# Reading an Interface: A Three-Helix Minibinder on a DUF433 Domain

The surface in question is a mostly helical face of the target, a DUF433 domain-containing protein from the Microgenomates group. Its middle is greasy, lined with aromatic and aliphatic side chains, while lysines and acidic residues sit around the rim. A 66-residue binder of three helices covers it. Structures and binding outcomes alike are computer estimates based on modelled interfaces; nothing here has been measured, and whether any design really binds is unknown.

Target sequence: MHTYQIFSVEGNEIPFIPKKLFSEYPDIVSDLNIHSGWPCIKNTRIKATDIFMAQVLKGYGIEKMVLDFKSMSIKVTKKELEEACRFTIEWLHALNEKKTTKTSK

Starting binder sequence: MSEEERELEKAIAAVVQLYIDEAIEYGMEPEEFFERVREVAKKFSNDPKKYEEIIEFVKEVAKKVQ

This is the structural model for those sequences.
């Protein structure tokens, strides 16, 4: 697995992520010491994308994930897991918008 | 194309490629992966244009990195 340096956005080495997403989803944070700054659920090492991808790959619903994390003594709430998914969707959409804005000459 | 635009395009492709690579490692066929991404996105967005745009984006990246 390769950790990406996408762009230096305001001096941070993180994948391209619009700053407003962190304002809209305050439970999702970027800390350079945690997964090289990938967006994670606050106070955990859980990447927001991991929550989204667990549902894609394993078919787990949010309720099952809450129970799984509880059994591992990892404190996360249903709200935080839902925010992780919404953050991921908005991030993917922002990436697509960035790619498509260069058609004008 | 500017050098900054090339670096952005590489970064975007690399991020999306990580999701595709993870699905391949899991043994999922691409068409199933795209449908699963759509179904999950629908749970967290009620805007069909938004999640369909994401699906087409993922498909386009998948073509370019294969």
């Amino acid at each position: 697995m390769h950790t990406y340096q996408i762009f230096s956005v305001e001096g941070n080495e993180i994948p391209f992520i619009p700053k407003k997403l962190f304002s809209e989803y305050p439970d999702i944070v970027s800390d350079l010491n945690i997964h090289s700054g990938w967006p994670c659920i606050k106070n955990t090492r859980i990447k927001a994308t991991d929550i989204f991808m667990a549902q894609v790959l394993k078919g787990y619903g949010i309720e099952k994930m809450v129970l799984d994390f509880k059994s591992m003594s990892i404190k996360v709430t249903k709200k935080e897991l839902e925010e992780a998914c919404r953050f991921t969707i908005e991030w993917l959409h922002a990436l697509n918008e960035k790619k498509t804005t260069k058609t004008s000459k | 194309m500017s050098e900054e635009e090339r670096e952005l395009e590489k970064a975007i492709a690399a991020v999306v490629q990580l999701y595709i690579d993870e699905a391949i490692e899991y043994g999922m066929e691409p068409e199933e992966f795209f449908e699963r991404v759509r179904e999950v996105a629908k749970k967290f967005s009620n805007d069909p244009k938004k999640y369909e745009e994401i699906i087409e984006f993922v498909k386009e990246v998948a073509k370019k990195v294969q």

In the starting model, binder helix 1 runs past the target's Phe16, Pro15, Trp38 and Trp91. Helix 2 lies over the target's Phe52 and Val56, and helix 3 follows the target's Leu92 to Lys99. This starting binder is the first baseline. Each design edits the current baseline and replaces it only if its predicted binding is stronger.

## Helix 1 and helix 3 near Phe16 and Leu95

The first design carries p.Ala11Val, in the first half of binder helix 1. Predicted affinity decreases, and the baseline stays. Ala11 only grazes the target's Phe7, whereas Val11 rests against the target's Phe16. The binder also sits differently, and the binder's Tyr26 loses its hydrogen bond to the backbone of the target's Leu57. A likely reason is that the extra bulk disturbs a close fit, though the contacts don't prove it.

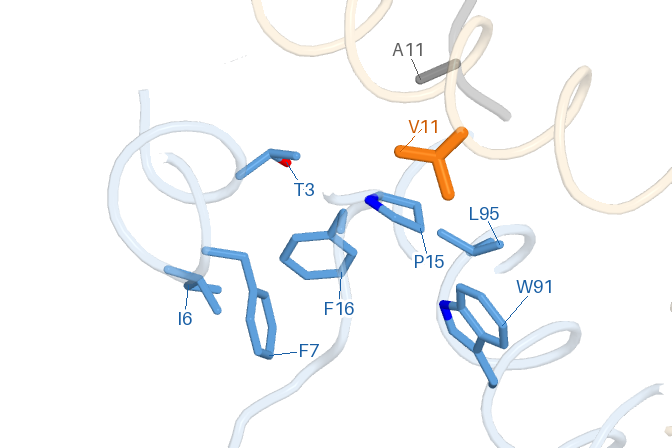
Close-up of p.Ala11Val with the old side chain in gray, the new one in orange and target residues including Phe7, Pro15 and Phe16 in blue. Dashes in these pictures mark polar contacts in a single prediction; the text follows the consensus of the predictions, so the two can differ.

The next design carries p.Phe57Ala, in binder helix 3. It is predicted to bind far more weakly, so the baseline is unchanged. Phe57 lies against the target's Leu95, Asn96 and Lys99. Alanine is much smaller and can offer little of that hydrophobic surface, which probably matters here. The model does not place Ala57 with confidence, so its new contacts can't be read.

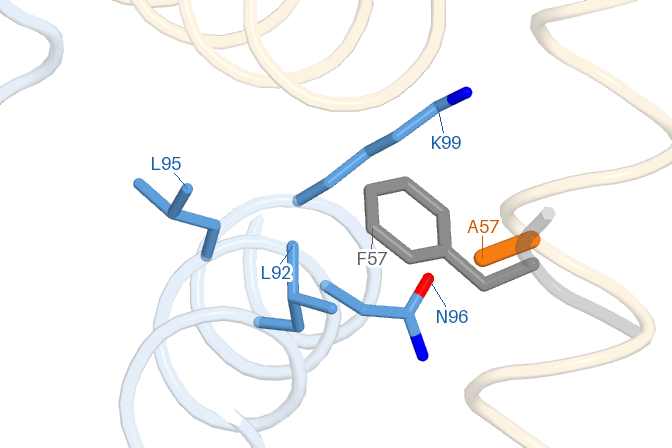
Close-up of p.Phe57Ala with the target's Leu92, Leu95, Asn96 and Lys99.

## The middle of helix 2 and the end of helix 3

At the center of binder helix 2, the edit is p.Val37Trp. Predicted affinity is essentially unchanged, and the baseline is kept. Val37 touches the target's Phe52 and Val56; Trp37 keeps Phe52, gives up Val56 and reaches the target's Leu92. Elsewhere, the binder's Glu53 loses its hydrogen bond to the target's His93. Plausibly, one hydrophobic contact simply stands in for another.

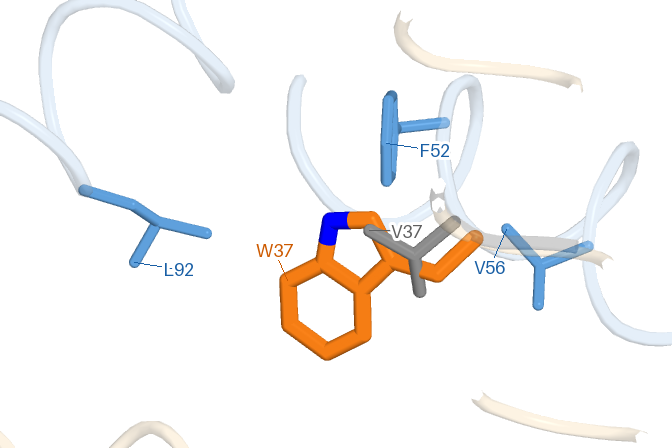
Close-up of p.Val37Trp with the target's Phe52, Val56 and Leu92.

One position earlier in helix 2 comes p.Arg36Phe. This edit is predicted to destabilize the complex severely, and the baseline stays. The side chain of Arg36 hydrogen-bonds to the backbone of the target's Val56 and also lies against that residue. Phenylalanine has no polar group with which to make such a bond, a reasonable explanation for the loss. Phe36 has no reliable placement in the model.

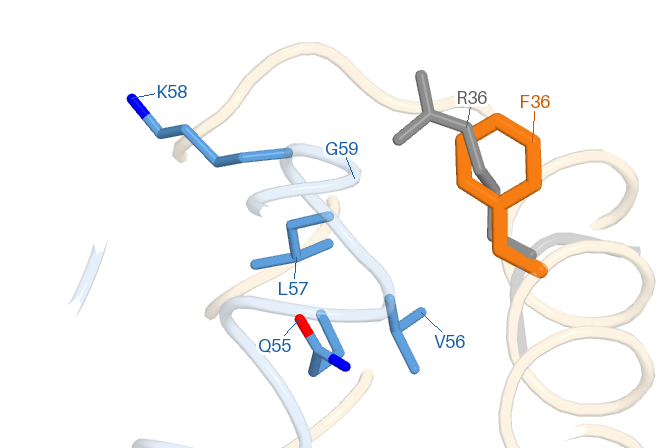
Close-up of p.Arg36Phe with target residues Gln55 to Gly59.

Back in binder helix 3, the edit is p.Phe57Tyr. The model makes this design much less likely to bind, and the baseline holds. Tyrosine keeps the aromatic ring and adds a hydroxyl, so lost size cannot be the explanation this time. Perhaps the added polar group is poorly accommodated beside the target's Leu95, but Tyr57 has no dependable placement and the contacts leave the question open.

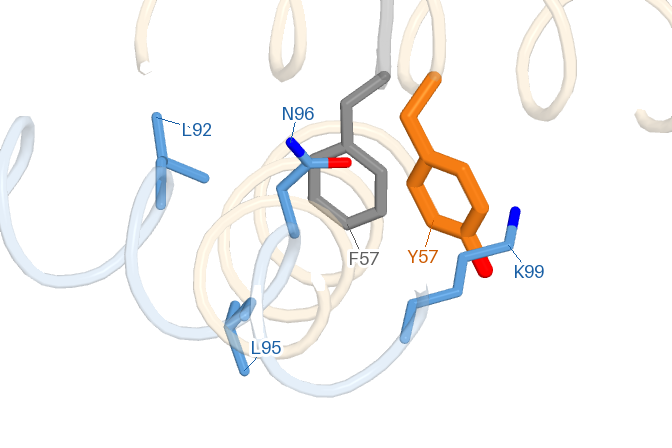
Close-up of p.Phe57Tyr, laid onto the earlier design's pose, with the target's Leu92, Leu95, Asn96 and Lys99.

## The start of helix 1 and the lysine rim

Three edits now come together: p.Leu8Ile and p.Lys10Arg in helix 1, and p.Lys50Phe in helix 3. Predicted binding is weaker, and the baseline remains. Ile8 keeps the contacts of Leu8 with the target's Phe16 and Lys98, and residue 10 has no lasting target contact in either form. Lys50 gives up a salt bridge with the target's Glu90, while Phe50 gains the target's Ile89. The lost charge pairing may matter, but the edits aren't separated.

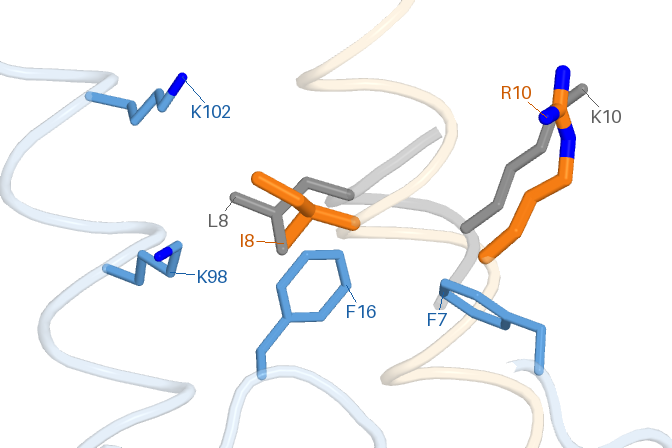
Close-up of p.Leu8Ile and p.Lys10Arg with the target's Phe7, Phe16, Lys98 and Lys102.

Further along helix 1, the edit is p.Leu18Asp. Predicted affinity increases, and this design becomes the baseline. Leu18 touches the target's Trp38; Asp18 has no steady target contact. Elsewhere, the binder's Glu4 gains a salt bridge with the target's Lys98, while Tyr26 loses its hydrogen bond to the backbone of the target's Leu57. One inference is that a charged side chain suits a thinly covered edge better than a greasy one, though the contacts don't settle it.

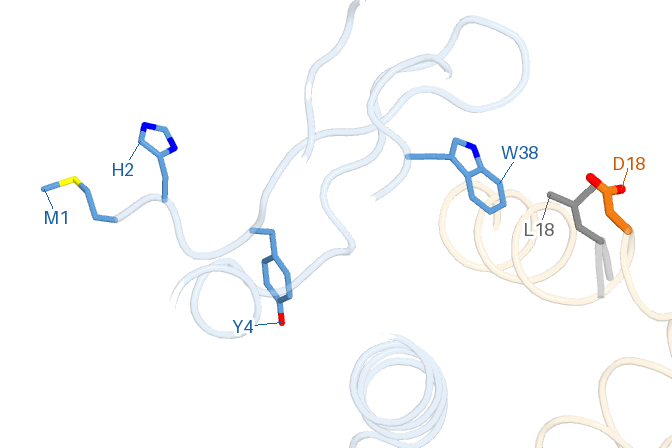
Close-up of p.Leu18Asp with the target's Met1, His2, Tyr4 and Trp38.

The next design pairs p.Leu8Met in helix 1 with p.Ala41Ser in helix 2. It is predicted to bind more weakly, and the baseline stays. Met8 holds on to the target's Phe16 but leaves Lys98 and Lys99, and the binder's Glu4 loses its salt bridge with Lys98. Ser41, like Ala41, makes only marginal contact with the target's Phe52 and Ile89. The thinner contact at the start of helix 1 may contribute, but neither edit is tested alone.

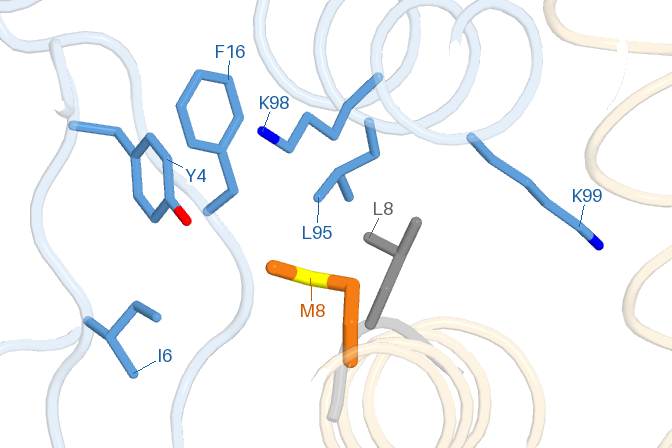
Close-up of p.Leu8Met with target residues including Phe16, Leu95, Lys98 and Lys99.

Three edits follow: p.Glu4Met and p.Val15Ile in helix 1, with p.Lys50Phe in helix 3. The complex is predicted to be strongly destabilized, leaving the baseline in place. Ile15 actually touches more of the target, including Pro15, Trp38 and Leu92. Meanwhile Met4 and Phe50 cannot keep the salt bridges that Glu4 and Lys50 make with the target's Lys98 and Glu90. Losing both charge pairs is a plausible cost, although the combination hides each edit's share.

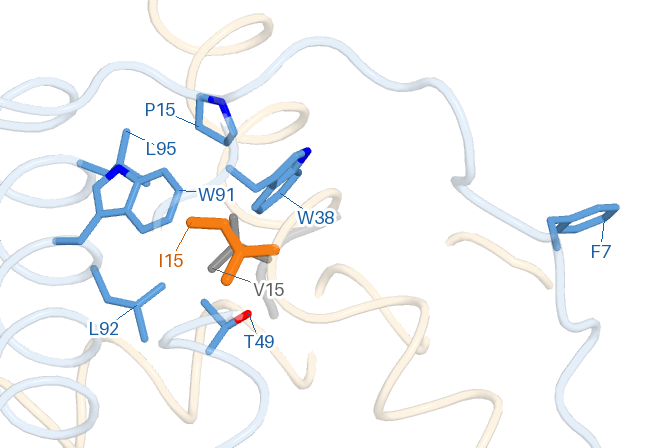
Close-up of p.Val15Ile with target residues including Pro15, Trp38, Trp91 and Leu92.

## Around Phe44

Here p.Glu4Trp in helix 1, p.Met28Ile in the loop after it and p.Phe44Arg in helix 2 are made together. Predicted binding is far weaker, and the baseline stands. Glu4 pairs with the target's Lys98, Met28 lies on the target's Leu57, and Phe44 fits among the target's Gln55, Ile62, Glu82, Cys85 and Arg86. An arginine at position 44 would bring positive charge close to the target's Arg86, a possible source of repulsion. None of the new side chains is placed confidently, so the contacts can't apportion the loss.

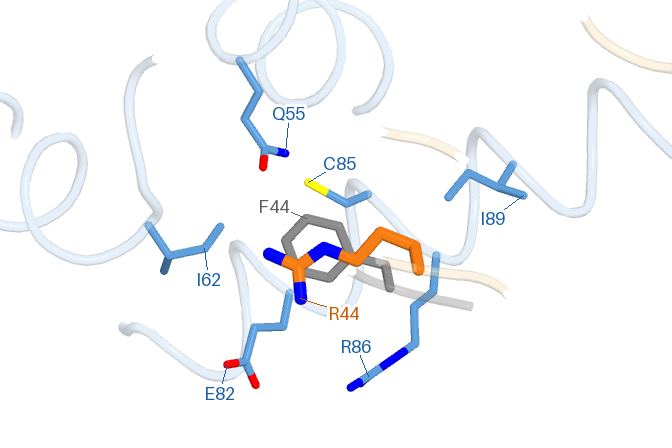
Close-up of p.Phe44Arg with the target's Gln55, Ile62, Glu82, Cys85, Arg86 and Ile89.

The next set is p.Leu8Glu in helix 1, p.Phe44Asn in helix 2 and p.Ile54Val in helix 3. By the model this design is much less likely to bind, and the baseline is retained. Glu8 gains a hydrogen bond to the backbone of the target's Phe16, yet Asn44 keeps only Cys85 of the target residues Phe44 touches. Val54 drops the target's Ile89. Small, polar asparagine probably fills this greasy site poorly, but the three edits remain entangled.

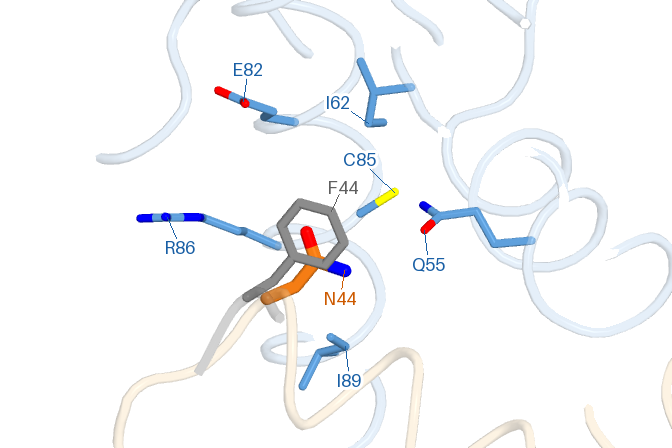
Close-up of p.Phe44Asn with the target's Gln55, Ile62, Glu82, Cys85, Arg86 and Ile89.

## The helix 1 turn and the tryptophan patch

This design combines p.Tyr26Glu near the end of helix 1, p.Val37Met in helix 2 and p.Phe57Val in helix 3. It is predicted to bind more tightly and becomes the baseline. Glu26 forms a salt bridge with the target's Lys58, a sensible match of opposite charges. Met37 keeps the target's Phe52 and Val56 and adds Met53. Val57, by contrast, has only faint contact with the target's Asn96 and Lys99. The gain belongs to the set, since no edit is isolated.

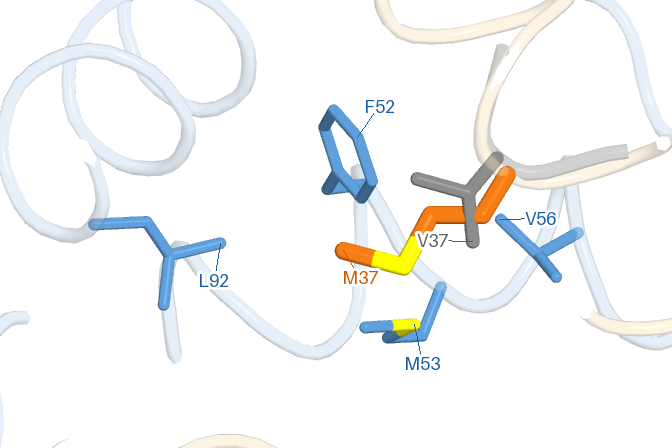
Close-up of p.Val37Met with the target's Phe52, Met53, Val56 and Leu92.

Next, p.Val15Ile in helix 1 is joined by p.Tyr51Thr in helix 3. Predicted affinity increases again, and this design is the new baseline. Ile15 keeps the target's Pro15, Trp91 and Leu92 and adds Trp38; a slightly larger aliphatic side chain plausibly suits this hydrophobic patch. Residue 51 is peripheral in both forms. Elsewhere, the binder's Lys50 gains a salt bridge with the target's Glu97. The pair shares the credit.

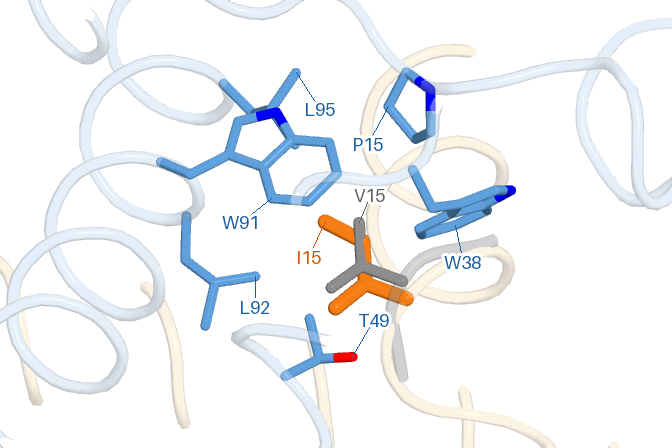
Close-up of p.Val15Ile with target residues including Pro15, Trp38, Trp91 and Leu92.

## Phe44 again, and the Tyr19 contact

In helix 2, p.Phe44Leu is made alone. The complex is predicted to be less stable, so the baseline stays. Leu44 retains the target's Cys85 and Arg86, gains Phe52 and Ile89, and its backbone hydrogen-bonds to Arg86. It loses the target's Ile62 and Glu82. The likely shortfall is size and aromaticity: leucine is hydrophobic but smaller and has no ring.

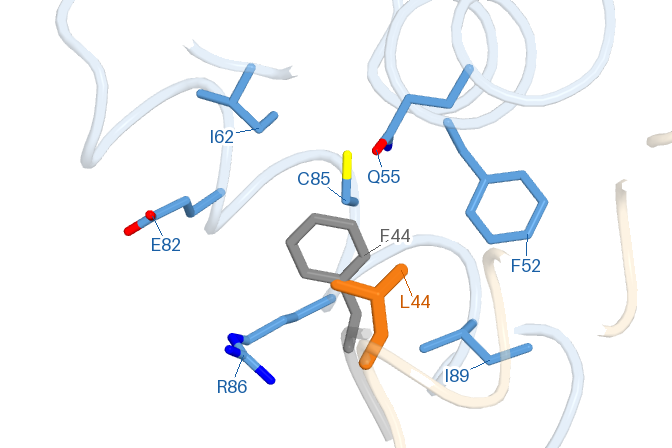
Close-up of p.Phe44Leu with target residues including Phe52, Ile62, Glu82, Cys85 and Arg86.

Now p.Tyr19Phe in helix 1, p.Met37Leu in helix 2 and p.Ile54Val in helix 3 arrive together. Predicted binding is weaker, and the baseline is kept. Tyr19 hydrogen-bonds to the target's Thr49 and Asp50; Phe19 cannot do so through its side chain, a plausible cost. Leu37 gives up the target's Met53, while Val54 picks up Ile89 and His93 and loses Asn96. The binder also settles into a different position, which blurs the cause further.

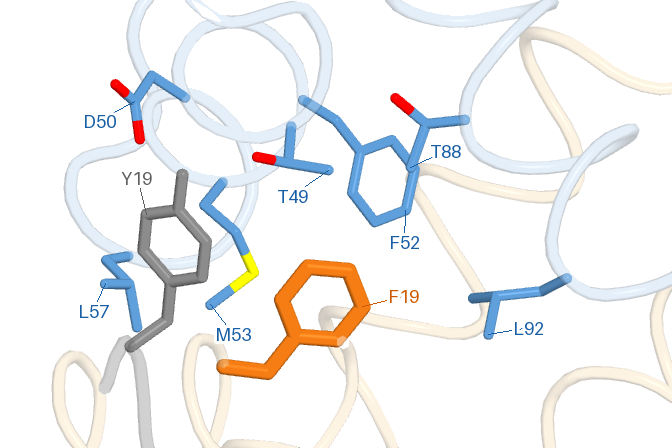
Close-up of p.Tyr19Phe with target residues including Thr49, Asp50, Phe52, Met53 and Leu92.

## Helix 1 from Leu95 to Asp50

The edit p.Leu8Ile, near the start of helix 1, is now made alone. Predicted affinity stays about level, and the baseline is not replaced. Ile8 keeps the target's Asn96 and Lys99 but releases Leu95, while the binder's Ile12 gains Leu92. The two side chains are similar in size and equally nonpolar, which fits the even result.

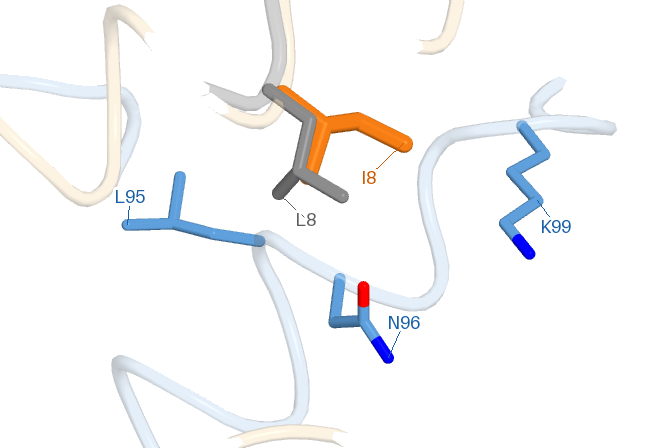
Close-up of p.Leu8Ile with the target's Leu95, Asn96 and Lys99.

Farther along the helix, p.Tyr19Phe is also made alone. This design is predicted to bind more weakly, and the baseline remains. Phe19 gains the target's Phe52 and Leu92, but the hydrogen bonds to Thr49 and Asp50 disappear, and the binder shifts. The edit removes only a hydroxyl, so its lost polar contacts are the simplest explanation.

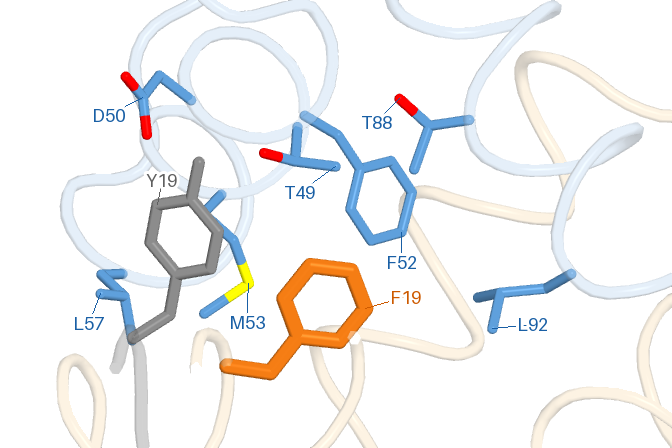
Close-up of p.Tyr19Phe with target residues including Thr49, Asp50, Phe52, Met53 and Leu92.

The next design combines p.Ile12Arg and p.Glu22Gln, both in helix 1. Predicted affinity decreases, and the baseline holds. Arg12 still lies against the target's Leu95 and adds a hydrogen bond to its backbone; Gln22 keeps Glu22's contact with the target's Leu57. Placing a charged side chain at a greasy contact may outweigh the new bond, but the two edits are not separated.

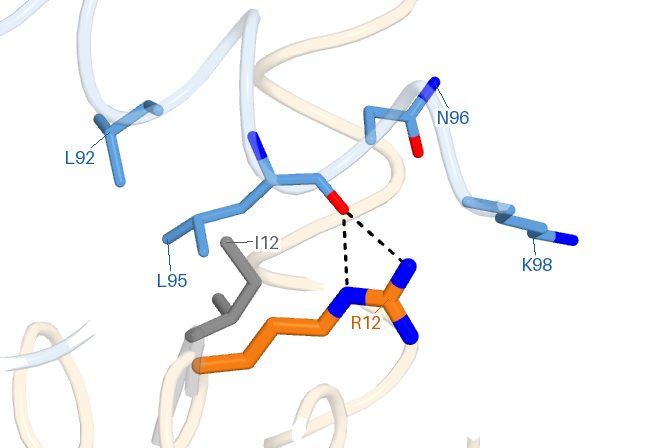
Close-up of p.Ile12Arg with the target's Leu92, Leu95, Asn96 and Lys98.

## What this target wants from a binder

The best design overall is the one made with p.Val15Ile and p.Tyr51Thr, which also carries p.Leu18Asp, p.Tyr26Glu, p.Val37Met and p.Phe57Val. Its predicted affinity is far higher than the starting binder's.

Final binder sequence: MSEEERELEKAIAAIVQDYIDEAIEEGMEPEEFFERMREVAKKFSNDPKKTEEIIEVVKEVAKKVQ

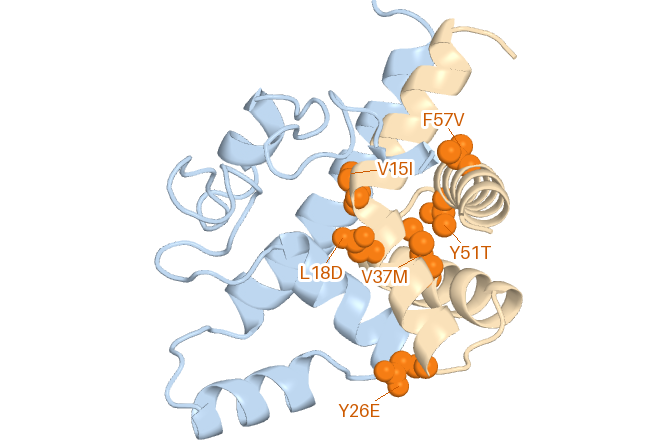
The whole final complex, with the target in pale blue, the binder in pale orange and the side chains that differ from the start as orange spheres.

The predictions favor a greasy core with selected polar anchors. At binder position 44 they favor phenylalanine against the target's Ile62 and Cys85: leucine alone costs affinity, and arginine and asparagine appear only in much weaker combinations. Position 19 favors tyrosine, whose hydroxyl suits the target's Thr49 and Asp50. Position 36 favors arginine for the backbone of the target's Val56.

Along helix 1, position 8 accepts leucine or isoleucine, and position 11 favors small alanine over valine. Position 12 probably favors an aliphatic side chain. Isoleucine at 15 looks suited to the target's Trp38 and Trp91, though it appears in both a stronger and a much weaker combination. Aspartate is favored over leucine at 18, and glutamate at 26 makes good charge sense beside the target's Lys58, though it was never tested alone.

Position 37 tolerates some hydrophobic variety. Position 57 calls for caution: alanine and tyrosine each fail badly in place of phenylalanine in the starting binder, yet valine belongs to a successful set. The predictions also advise against casually giving up charged side chains at the rim, such as Glu4 and Lys50, whose hydrophobic replacements occur only in weaker combinations. More broadly, a new contact is no guarantee of stronger predicted binding; what it replaces matters too.